# Mutations at an antibody Fv interface with a Roseobacteraceae thermonuclease family protein

Target sequence, possibly a single domain of the protein: MVDGDTLWLGRIKVRLNGIDAPERGQPRFAAATRALRDVTRGQVVTRRLNGEKSYDRYIGSCFVGSVDVAAFVIASGNALDCARYSGGRYRSLETQEARRYITQAPYC

Starting Fv sequence: VH: QVQLVESGGGVVQPGRSLRLSCAASGFTFSDFDMHWVRQAPGKGLEWVAVIWYDGGKKYYTDSVKGRFTISRDNSKNTLYLQMNTLRAEDTAVYYCARLASLYNGSEEHLQAVWGKGTTVTVSS VL: DIQMTQSPSSLSASVGDRVTITCRASQSIFLVLNWYQQKPGKAPKLLIYAADRLASGVPSRFSGSGSGTDFTLTISSLQPEDFATYYCQQVFSYPFTFGGGTKVEIK

Computed backbone of the complex, before any changes:
């Protein structure tokens, strides 16, 4: 695991599209990283990559069973929707705690 | 308004076939996975099958595998359940459903829609 | 397959009582659980999604809690219209199994 919106799948680093998780040094960074690790640990993770590369990683969506992993991380109170890239897809899943304690990135 | 309407239920003998239909309206049908759920008289709810939004994947509960086929026609906003080799234990009300799930985080995917059900009775 | 064990199977309560229904999964489903209300002769109605999120139009006396394997539906003050059967359903992994149901009867 890298953080709350980026994970390793074998040799590929994947950034989850449309989600804004805390960065290192921000409140809830450890909790967001843990949420992503916990939902993926010991599970078959299916990826859908959009072909884009952001710095050292690919952009895409990951699933465990029928669950969008990004949706889970947001629903658990550990990230915000990044509407510029999601089109608002995860807005309804945001928790009051996440909105209170997570500062949204300016590019969202 | 968002609506699901089932049809095709009836009384049949064991070993026969029925085809259920579900007409969808008021939402973009091709954006959603669709489900069948059944309920035997006096019993609880049982999930039967799913078909993905594009028809690409289908999953079934074990008791109907090989006998039932779920399908959809996105141009007609219609979901189907072909039920072959019917047994007495298939007797139930069959519901067409759009389930709330975390497959997609959009507000519309977090809402459930159920039809009123159609009754299938399998008896001699 | 994920087994959903719901308890109690039935209960009797008076108007105004606090009612608690539990649901246990045979393995973690994280928070991916729905609660339904079903009245006789009607289709199920979604009450709670994602374990604790109140569905649109559902009265605030209904609440959900839990994560992992143990989940609870609470009715804080039972009303006459709450006479119904309640079901949990995991929507984490196919098949999307239901609990056995809890019939709530008014004394």
């Amino acid at each position: 695991m890298v953080d709350g919106d980026t994970l390793w799948l074998g040799r590929i680093k994947v950034r989850l599209n449309g989600i804004d998780a805390p960065e290192r040094g921000q409140p809830r960074f450890a909790a967001a990283t843990r949420a992503l690790r916990d939902v993926t640990r010991g599970q078959v993770v299916t990826r859908r990559l959009n072909g884009e590369k952001s710095y050292d990683r690919y952009i895409g969506s990951c699933f465990v069973g029928s669950v969008d992993v990004a949706a889970f991380v947001i629903a658990s109170g550990n990230a915000l929707d990044c509407a510029r890239y999601s089109g608002g897809r995860y807005r309804s899943l945001e928790t009051q705690e996440a909105r209170r304690y997570i500062t949204q990135a300016p590019y969202c | 308004q968002v609506q699901l309407v089932e049809s095709g239920g009836g009384v049949v003998q064991p070993g026969r076939s029925l085809r259920l239909s579900c007409a969808a309206s008021g939402f973009t049908f091709s954006d959603f996975d669709m489900h069948w759920v059944r309920q035997a008289p006096g019993k609880g709810l049982e999930w039967v099958a799913v078909i993905w939004y594009d028809g690409g994947k289908k999953y079934y509960t074990d008791s109907v595998k090989g006998r039932f086929t779920i399908s959809r026609d996105n141009s007609k906003n219609t979901l189907y359940l072909q039920m072959n080799t019917l047994r007495a234990e298939d007797t139930a009300v069959y519901y067409c459903a759009r389930l709330a799930s975390l497959y997609n985080g959009s507000e519309e995917h977090l809402q459930a829609v159920w039809g009123k059900g159609t009754t299938v009775t399998v008896s001699s | 397959d994920i087994q959903m064990t719901q308890s109690p199977s039935s209960l009797s309560a008076s108007v105004g009582d606090r009612v608690t229904i539990t649901c246990r999964a045979s393995q973690s489903i994280f928070l991916v659980l729905n609660w339904y209300q079903q009245k006789p002769g009607k289709a199920p109605k979604l009450l709670i999604y994602a374990a604790d999120r109140l569905a649109s139009g559902v009265p605030s006396r209904f609440s959900g809690s839990g994560s992992g394997t143990d989940f609870t539906l609470t009715i804080s003050s039972l009303q006459p219209e709450d006479f119904a059967t309640y079901y949990c359903q995991q929507v984490f992994s196919y098949p999307f199994t239901f609990g056995g149901g809890t019939k709530v009867e008014i004394k």

The site on the target comprised a loop around V64–D68, an adjoining helical surface (D38, V39, F72, A75 and S76) and a helical stretch including R89, S92 and L93. In the starting design, CDR-H3 ran from the loop to that stretch, CDR-L1 covered F72, CDR-L2 reached A75 and L93, and CDR-L3 lay against S66.

All structures and binding effects here are predictions, and no binder was made or assayed. Residues are numbered sequentially along each chain, not by an antibody numbering scheme. Each mutant was built on and compared with the baseline, the best design up to that point.

## CDR-L1 and the helical surfaces

The first mutant combined heavy-chain G105L with light-chain F30I and V32A. The glycine had lightly touched target R89, Y90, S92 and L93, the phenylalanine had rested on D38, V39 and F72, and the valine had met V67. The predicted binding verdict was much worse, and no reliable complex was obtained. Crowding at the glycine or loss of nonpolar surface in CDR-L1 could each have been responsible.

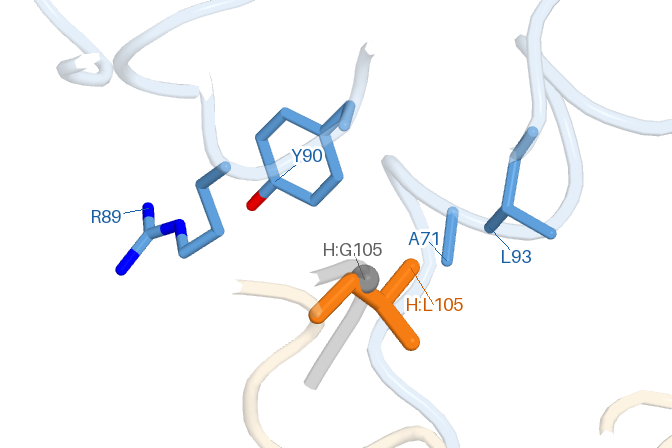
Heavy-chain G105L beside target A71, R89, Y90 and L93, with the old side chain in gray, the new one in orange and target residues in blue. In every panel, a dashed line is a polar contact in that particular model; the description keeps to bonds found in a majority of the models.

Heavy-chain E107L was next joined to light-chain F30S and R53F. The original residues had contacted, respectively, target S92, the D38/V39/F72 patch and, through hydrogen bonds, the backbone of A75 and L93. With these installed, the Fv was predicted to be a far inferior binder, and its placement became uncertain. Serine cannot cover a nonpolar patch as a ring does, nor can a phenylalanine side chain donate arginine's hydrogen bonds, but the effects were not separated.

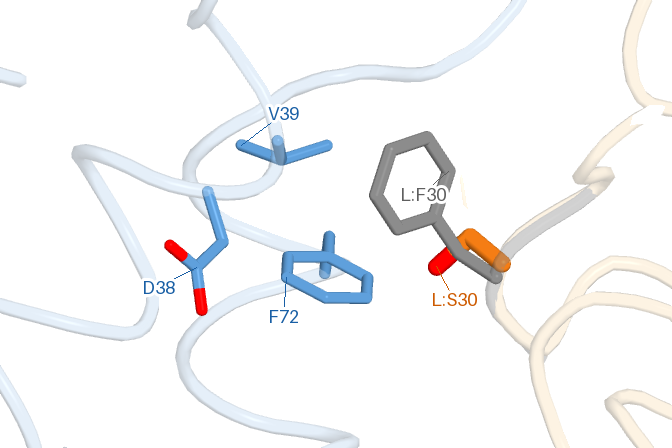
Light-chain F30S near target D38, V39 and F72, with the mutant laid onto the baseline pose.

Light-chain L31F altered a leucine lying against target F72, A75 and S76. When it was introduced, the complex was predicted to be tighter, and this mutant became the baseline. The ring kept the same partners and probably covered them more fully. Light-chain R53 gained packing on target A75 and a hydrogen bond to the S92 backbone, and light-chain Y94 met target S66. Light-chain V32 lost its contact with target V67, and light-chain F92 its backbone-to-backbone hydrogen bond with S66.

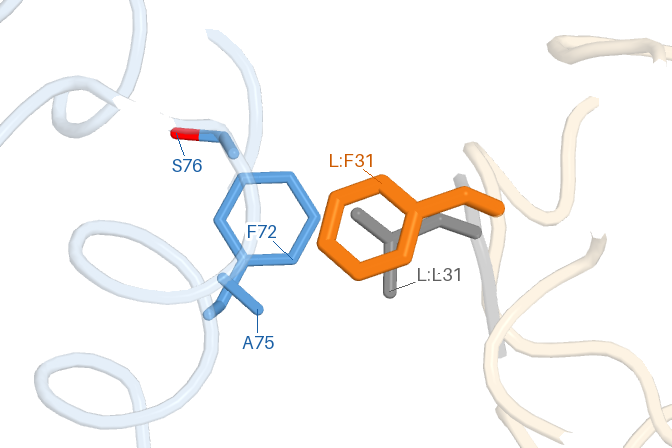
Light-chain L31F with target F72, A75 and S76.

## CDR-H3 beside R89 and S92

Heavy-chain S106E replaced a serine that only grazed target R89 and S92 in this baseline. The computed call was that binding went down. The glutamate packed on R89 and made a backbone-to-backbone hydrogen bond with it, while heavy-chain Y103 gained contact with target F63. These gains did not explain the decline. No salt bridge appeared, a reminder that placing an acid beside an arginine does not ensure one.

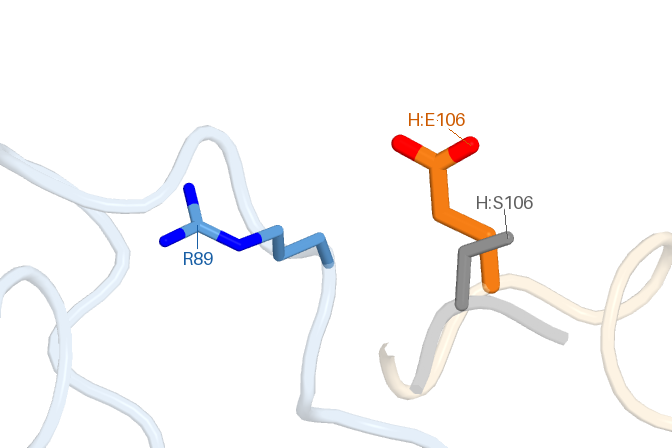
Heavy-chain S106E beside target R89.

Heavy-chain E107Q removed the charge from a residue resting on target S92. The predicted verdict was that binding worsened. The glutamine only brushed S92, and light-chain R53 lost its hydrogen bond to the target S92 backbone and its packing on L93, although heavy-chain Y103 again reached target F63. The cost may have come from this local loosening, which need not imply a requirement for charge.

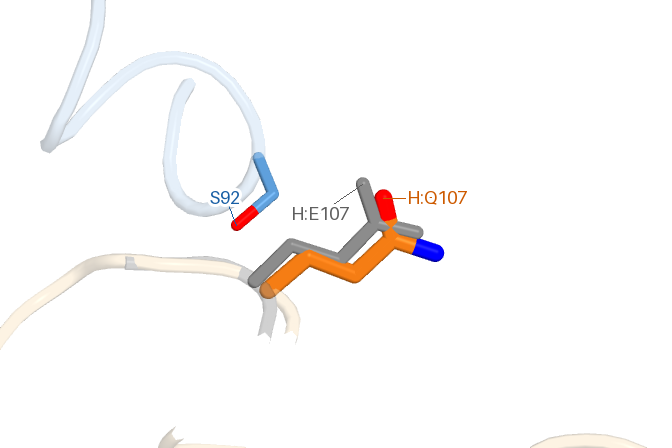
Heavy-chain E107Q beside target S92.

## CDR-L2 and the nonpolar contacts

Light-chain D52S changed a residue with no persistent target contact. The resulting Fv was predicted to be a roughly equivalent binder, and the baseline was retained. The serine also stayed clear of the target. Light-chain V32 regained target V67, and light-chain V91 and F92 made backbone hydrogen bonds to target S66, but these shifts brought no evident benefit.

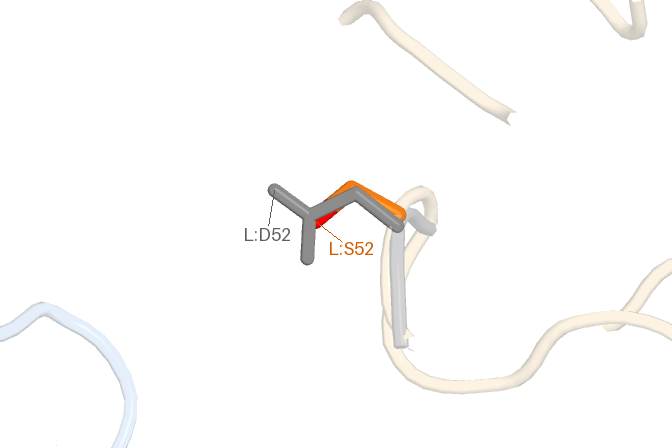
Light-chain D52S, with no target residue near enough to be drawn.

Another mutant carried heavy-chain L110G with light-chain F30Y and the reversion F31L. The leucine had contacted target L93, while the two phenylalanines had flanked target F72, the first also reaching D38 and V39 and the second A75 and S76. With these mutations, the modelled complex was far weaker and had no dependable pose. The reversion undid an earlier gain, and removing the leucine or adding a hydroxyl near a largely nonpolar patch may have compounded the loss.

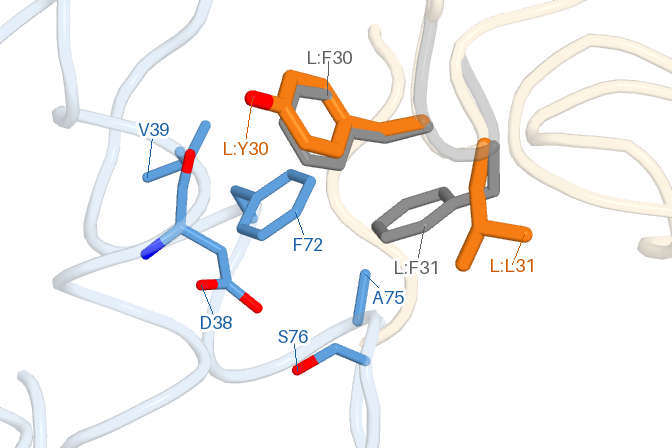
Light-chain F30Y and F31L, laid onto the baseline pose, with target D38, V39, F72, A75 and S76.

Heavy-chain L102F and Y103F were combined with light-chain F31Y. The leucine had nestled against target V67, A71 and L93, with a backbone hydrogen bond to D68. The tyrosine had skimmed target F63, S66 and D68, and the phenylalanine had covered F72, A75 and S76. Predicted binding was sharply down, with no credible binding mode. A rigid ring may not have fitted the leucine's space, though either other mutation could have contributed.

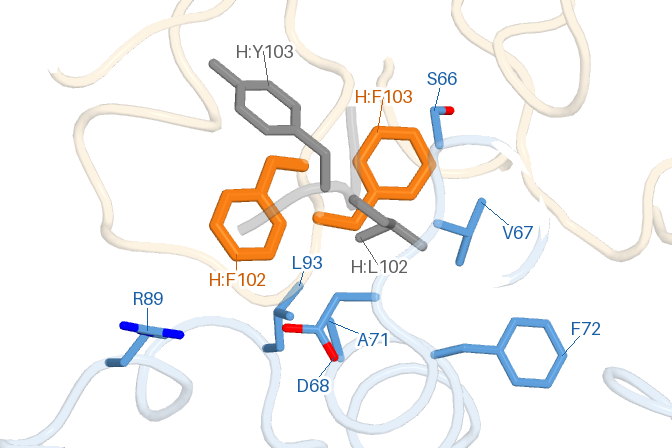
Heavy-chain L102F and Y103F, laid onto the baseline pose, among target S66, V67, D68, A71, F72, R89 and L93.

## CDR-H3 and CDR-L3 along the S66–D68 loop

Heavy-chain N104D and L110F were introduced with light-chain F96I. The asparagine had made slight contact with target D68, R89 and Y90, the leucine had packed on L93, and the phenylalanine on S66. The verdict from the prediction was much poorer binding, and the Fv could not be placed reliably. A new acid near target D68 might have been repelled, and both nonpolar contacts changed shape, so no single cause could be assigned.

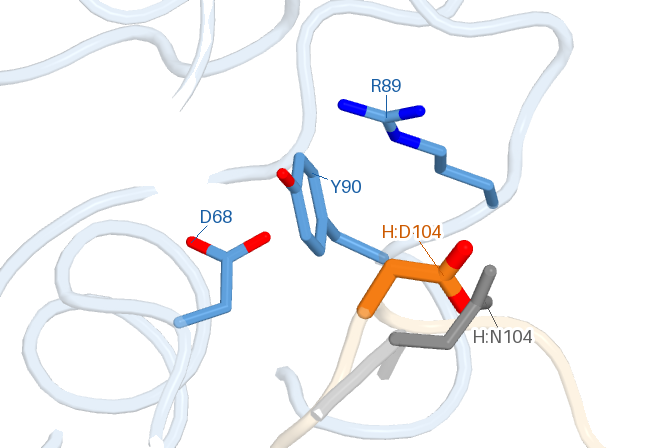
Heavy-chain N104D with target D68, R89 and Y90.

Heavy-chain L102Q altered only the leucine that sat against target V67, A71 and L93 and bonded to the D68 backbone. With it installed, the Fv was expected to be a far inferior binder, and no trustworthy pose emerged. Glutamine can make the same backbone bond, so the likely problem was a polar amide among nonpolar neighbours.

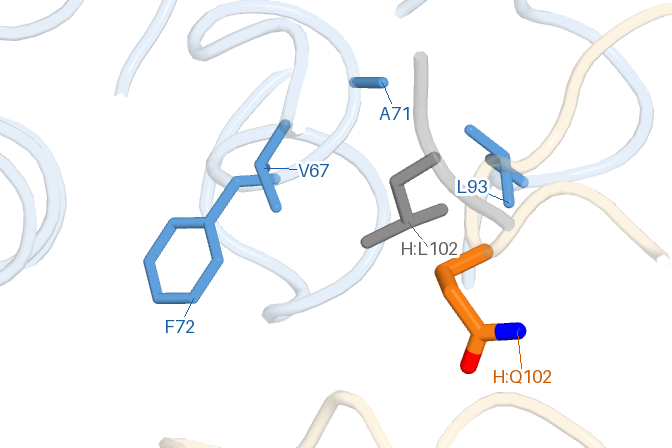
Heavy-chain L102Q, laid onto the baseline pose, with target V67, A71, F72 and L93.

The next mutant combined heavy-chain Y103E with light-chain D52S and F96W. The tyrosine had been marginally in touch with target F63, S66 and D68, the aspartate had lacked a stable partner, and the phenylalanine had rested on S66. The predicted complex was tighter, and all three mutations entered the baseline.

The glutamate remained peripheral and the serine out of contact, whereas the tryptophan both packed on target S66 and hydrogen-bonded to it. Light-chain V32 and V91 also engaged target V67 and S66, respectively, as they had with D52S alone. The indole NH, which phenylalanine lacks, offered a plausible explanation, but its contribution was not isolated from the other mutations.

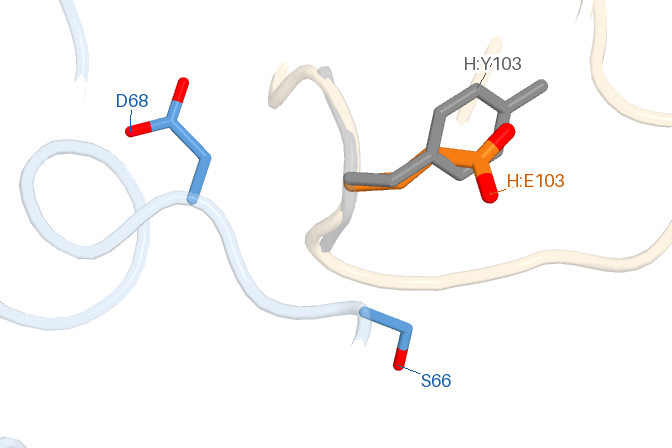
Heavy-chain Y103E near target S66 and D68.

## CDR-H2 and the rim of the site

Heavy-chain W52S replaced a CDR-H2 tryptophan that had no lasting contact with the target. The call was that predicted binding went up, and the mutation was carried forward. The serine made no steady contact either, so the contacts did not account for the gain. An indirect effect on the neighbouring loops was possible.

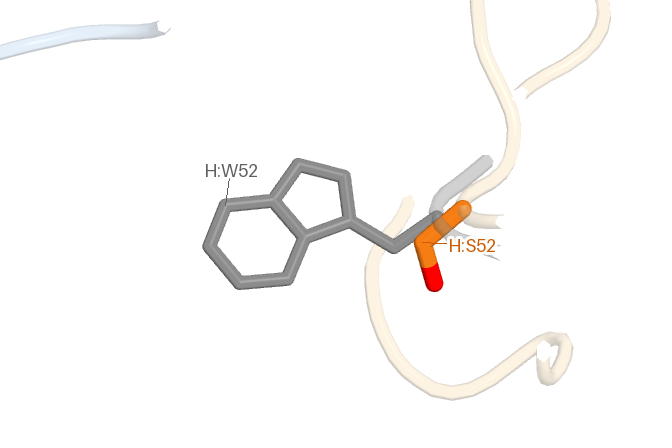
Heavy-chain W52S, with no target residue close enough to appear.

Heavy-chain G105I and E107H were combined with light-chain R53Q. The glycine had grazed target A71, R89, Y90 and L93, and the glutamate R89 and S92. The arginine had packed on A75 and L93 and hydrogen-bonded to their backbones and that of S92. In the predicted verdict, binding worsened greatly.

The isoleucine packed against all the glycine's neighbours, but the histidine only brushed target S92 and the glutamine only T95. Heavy-chain L110 gained contact with target S92, while heavy-chain N104 and S106 lost their packing and backbone hydrogen bond, respectively, with target R89. The added bulk may have displaced CDR-H3, although the arginine's bonds were lost at the same time.

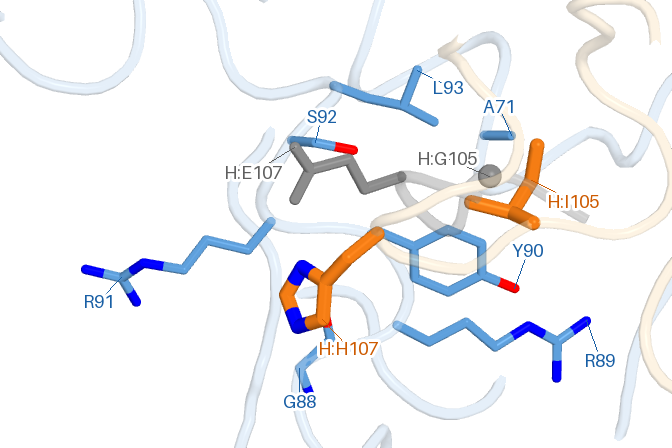
Heavy-chain G105I and E107H with target A71 and the G88–L93 stretch.

Heavy-chain N104H was accompanied by light-chain R53V and S93Y. The asparagine had leaned on target R89, the arginine had bonded to the A75, S92 and L93 backbones, and the serine had skimmed S66. This Fv was predicted to be an approximately equivalent binder and was not adopted.

The histidine kept the R89 contact, while the valine had no steady partner. The tyrosine hydrogen-bonded to target Q43 and packed on V64 and G65, and light-chain F92 reached target V39. These gains may have offset the loss of the arginine, which was evidently dispensable in this combination.

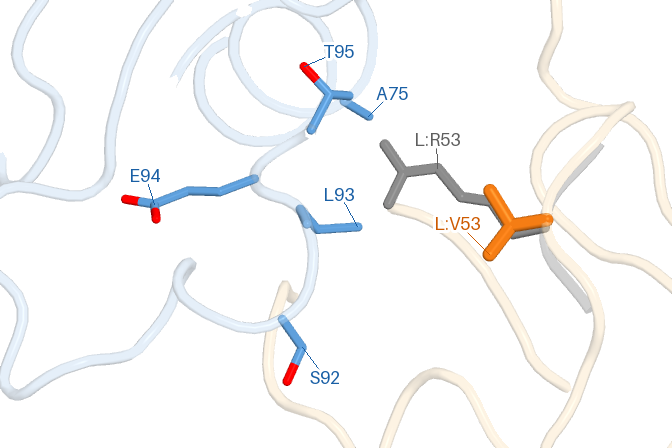
Light-chain R53V with target A75, S92, L93, E94 and T95.

## The CDR-H3 apex and its surroundings

Heavy-chain G105E added a side chain where glycine had lain lightly against target A71, R89, Y90 and L93. When it was introduced, the predicted complex was far weaker and lacked a reliable pose. Both other mutants at this position had also fared badly, suggesting that the space or the loop's conformation called for glycine. Charge near target D68 may have added a penalty.

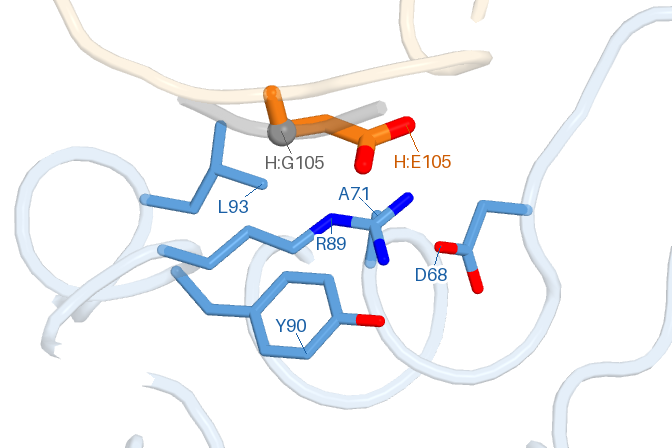
Heavy-chain G105E among target D68, A71, R89, Y90 and L93.

Heavy-chain K57I and N104R were combined with light-chain F31R. The lysine had made no consistent target contact, the asparagine had packed on target R89, and the phenylalanine on F72, A75 and S76. The computed call was a steep fall in binding, with no well-defined complex. One arginine may have been repelled by target R89 and the other poorly suited to the F72 surface, but neither was examined alone.

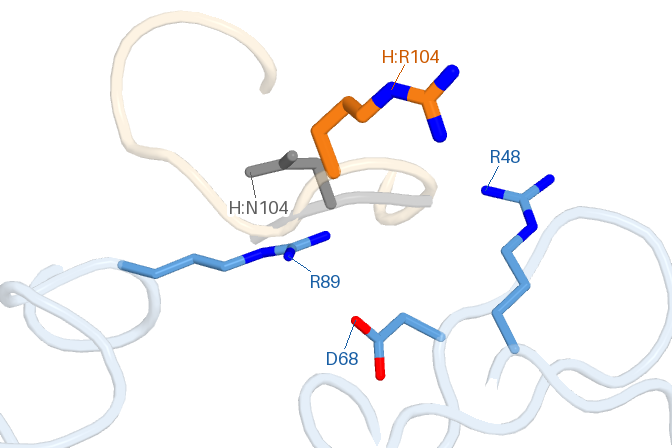
Heavy-chain N104R near target R48, D68 and R89.

Heavy-chain E107P replaced a glutamate that by then only grazed target R89 and S92. Predicted binding held about steady, and the baseline was kept. The proline likewise touched S92 only lightly. Despite the earlier result with glutamine, this baseline therefore did not appear to need a negative charge here.

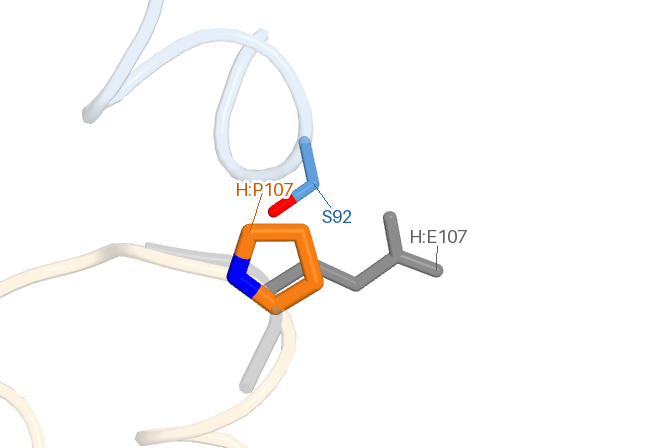
Heavy-chain E107P beside target S92.

## The resulting interface

The best design carried heavy-chain W52S and Y103E and light-chain L31F, D52S and F96W. It was predicted to bind far better than the starting Fv, with a confidently modelled interface.

Final Fv sequence: VH: QVQLVESGGGVVQPGRSLRLSCAASGFTFSDFDMHWVRQAPGKGLEWVAVISYDGGKKYYTDSVKGRFTISRDNSKNTLYLQMNTLRAEDTAVYYCARLASLENGSEEHLQAVWGKGTTVTVSS VL: DIQMTQSPSSLSASVGDRVTITCRASQSIFFVLNWYQQKPGKAPKLLIYAASRLASGVPSRFSGSGSGTDFTLTISSLQPEDFATYYCQQVFSYPWTFGGGTKVEIK

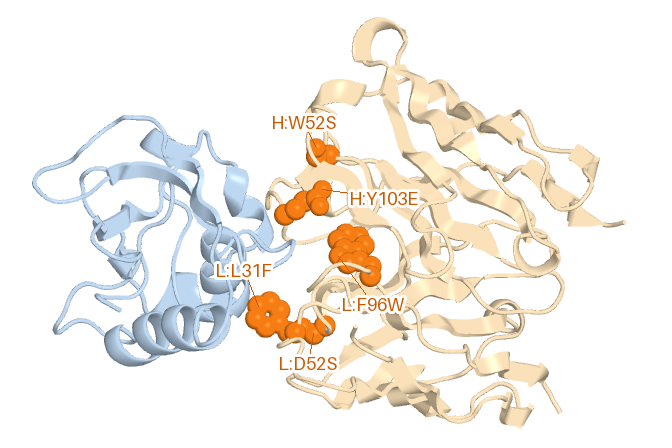
The whole final complex, with the target in pale blue, the Fv in pale orange and side chains differing from the start as orange spheres.

The predictions favored nonpolar coverage of the target's V67, F72 and L93. Heavy-chain L102 suited the space by V67 and L93, where glutamine was strongly disfavored, and at light-chain 31 phenylalanine outperformed leucine against target F72, A75 and S76. Light-chain F30 and V32 and heavy-chain L110 completed this surface, although they were changed only in combinations.

Around that core, the favored design hydrogen-bonded to the target's backbone, through heavy-chain L102 to D68, heavy-chain S106 to R89, and light-chain R53 to A75, S92 and L93. The arginine could be replaced in a mutant that gained contacts elsewhere. Target S66 was enclosed by light-chain V91, F92, Y94 and W96, the last supplying both a ring and a hydrogen-bond donor.

In the heavy chain, the predictions favored glycine at 105, a small serine at 52 and a neutral residue at 104, this last on evidence from combinations only. They argued against glutamate at heavy-chain 105 or 106, glutamine at heavy-chain 107, and polar replacements in the nonpolar core.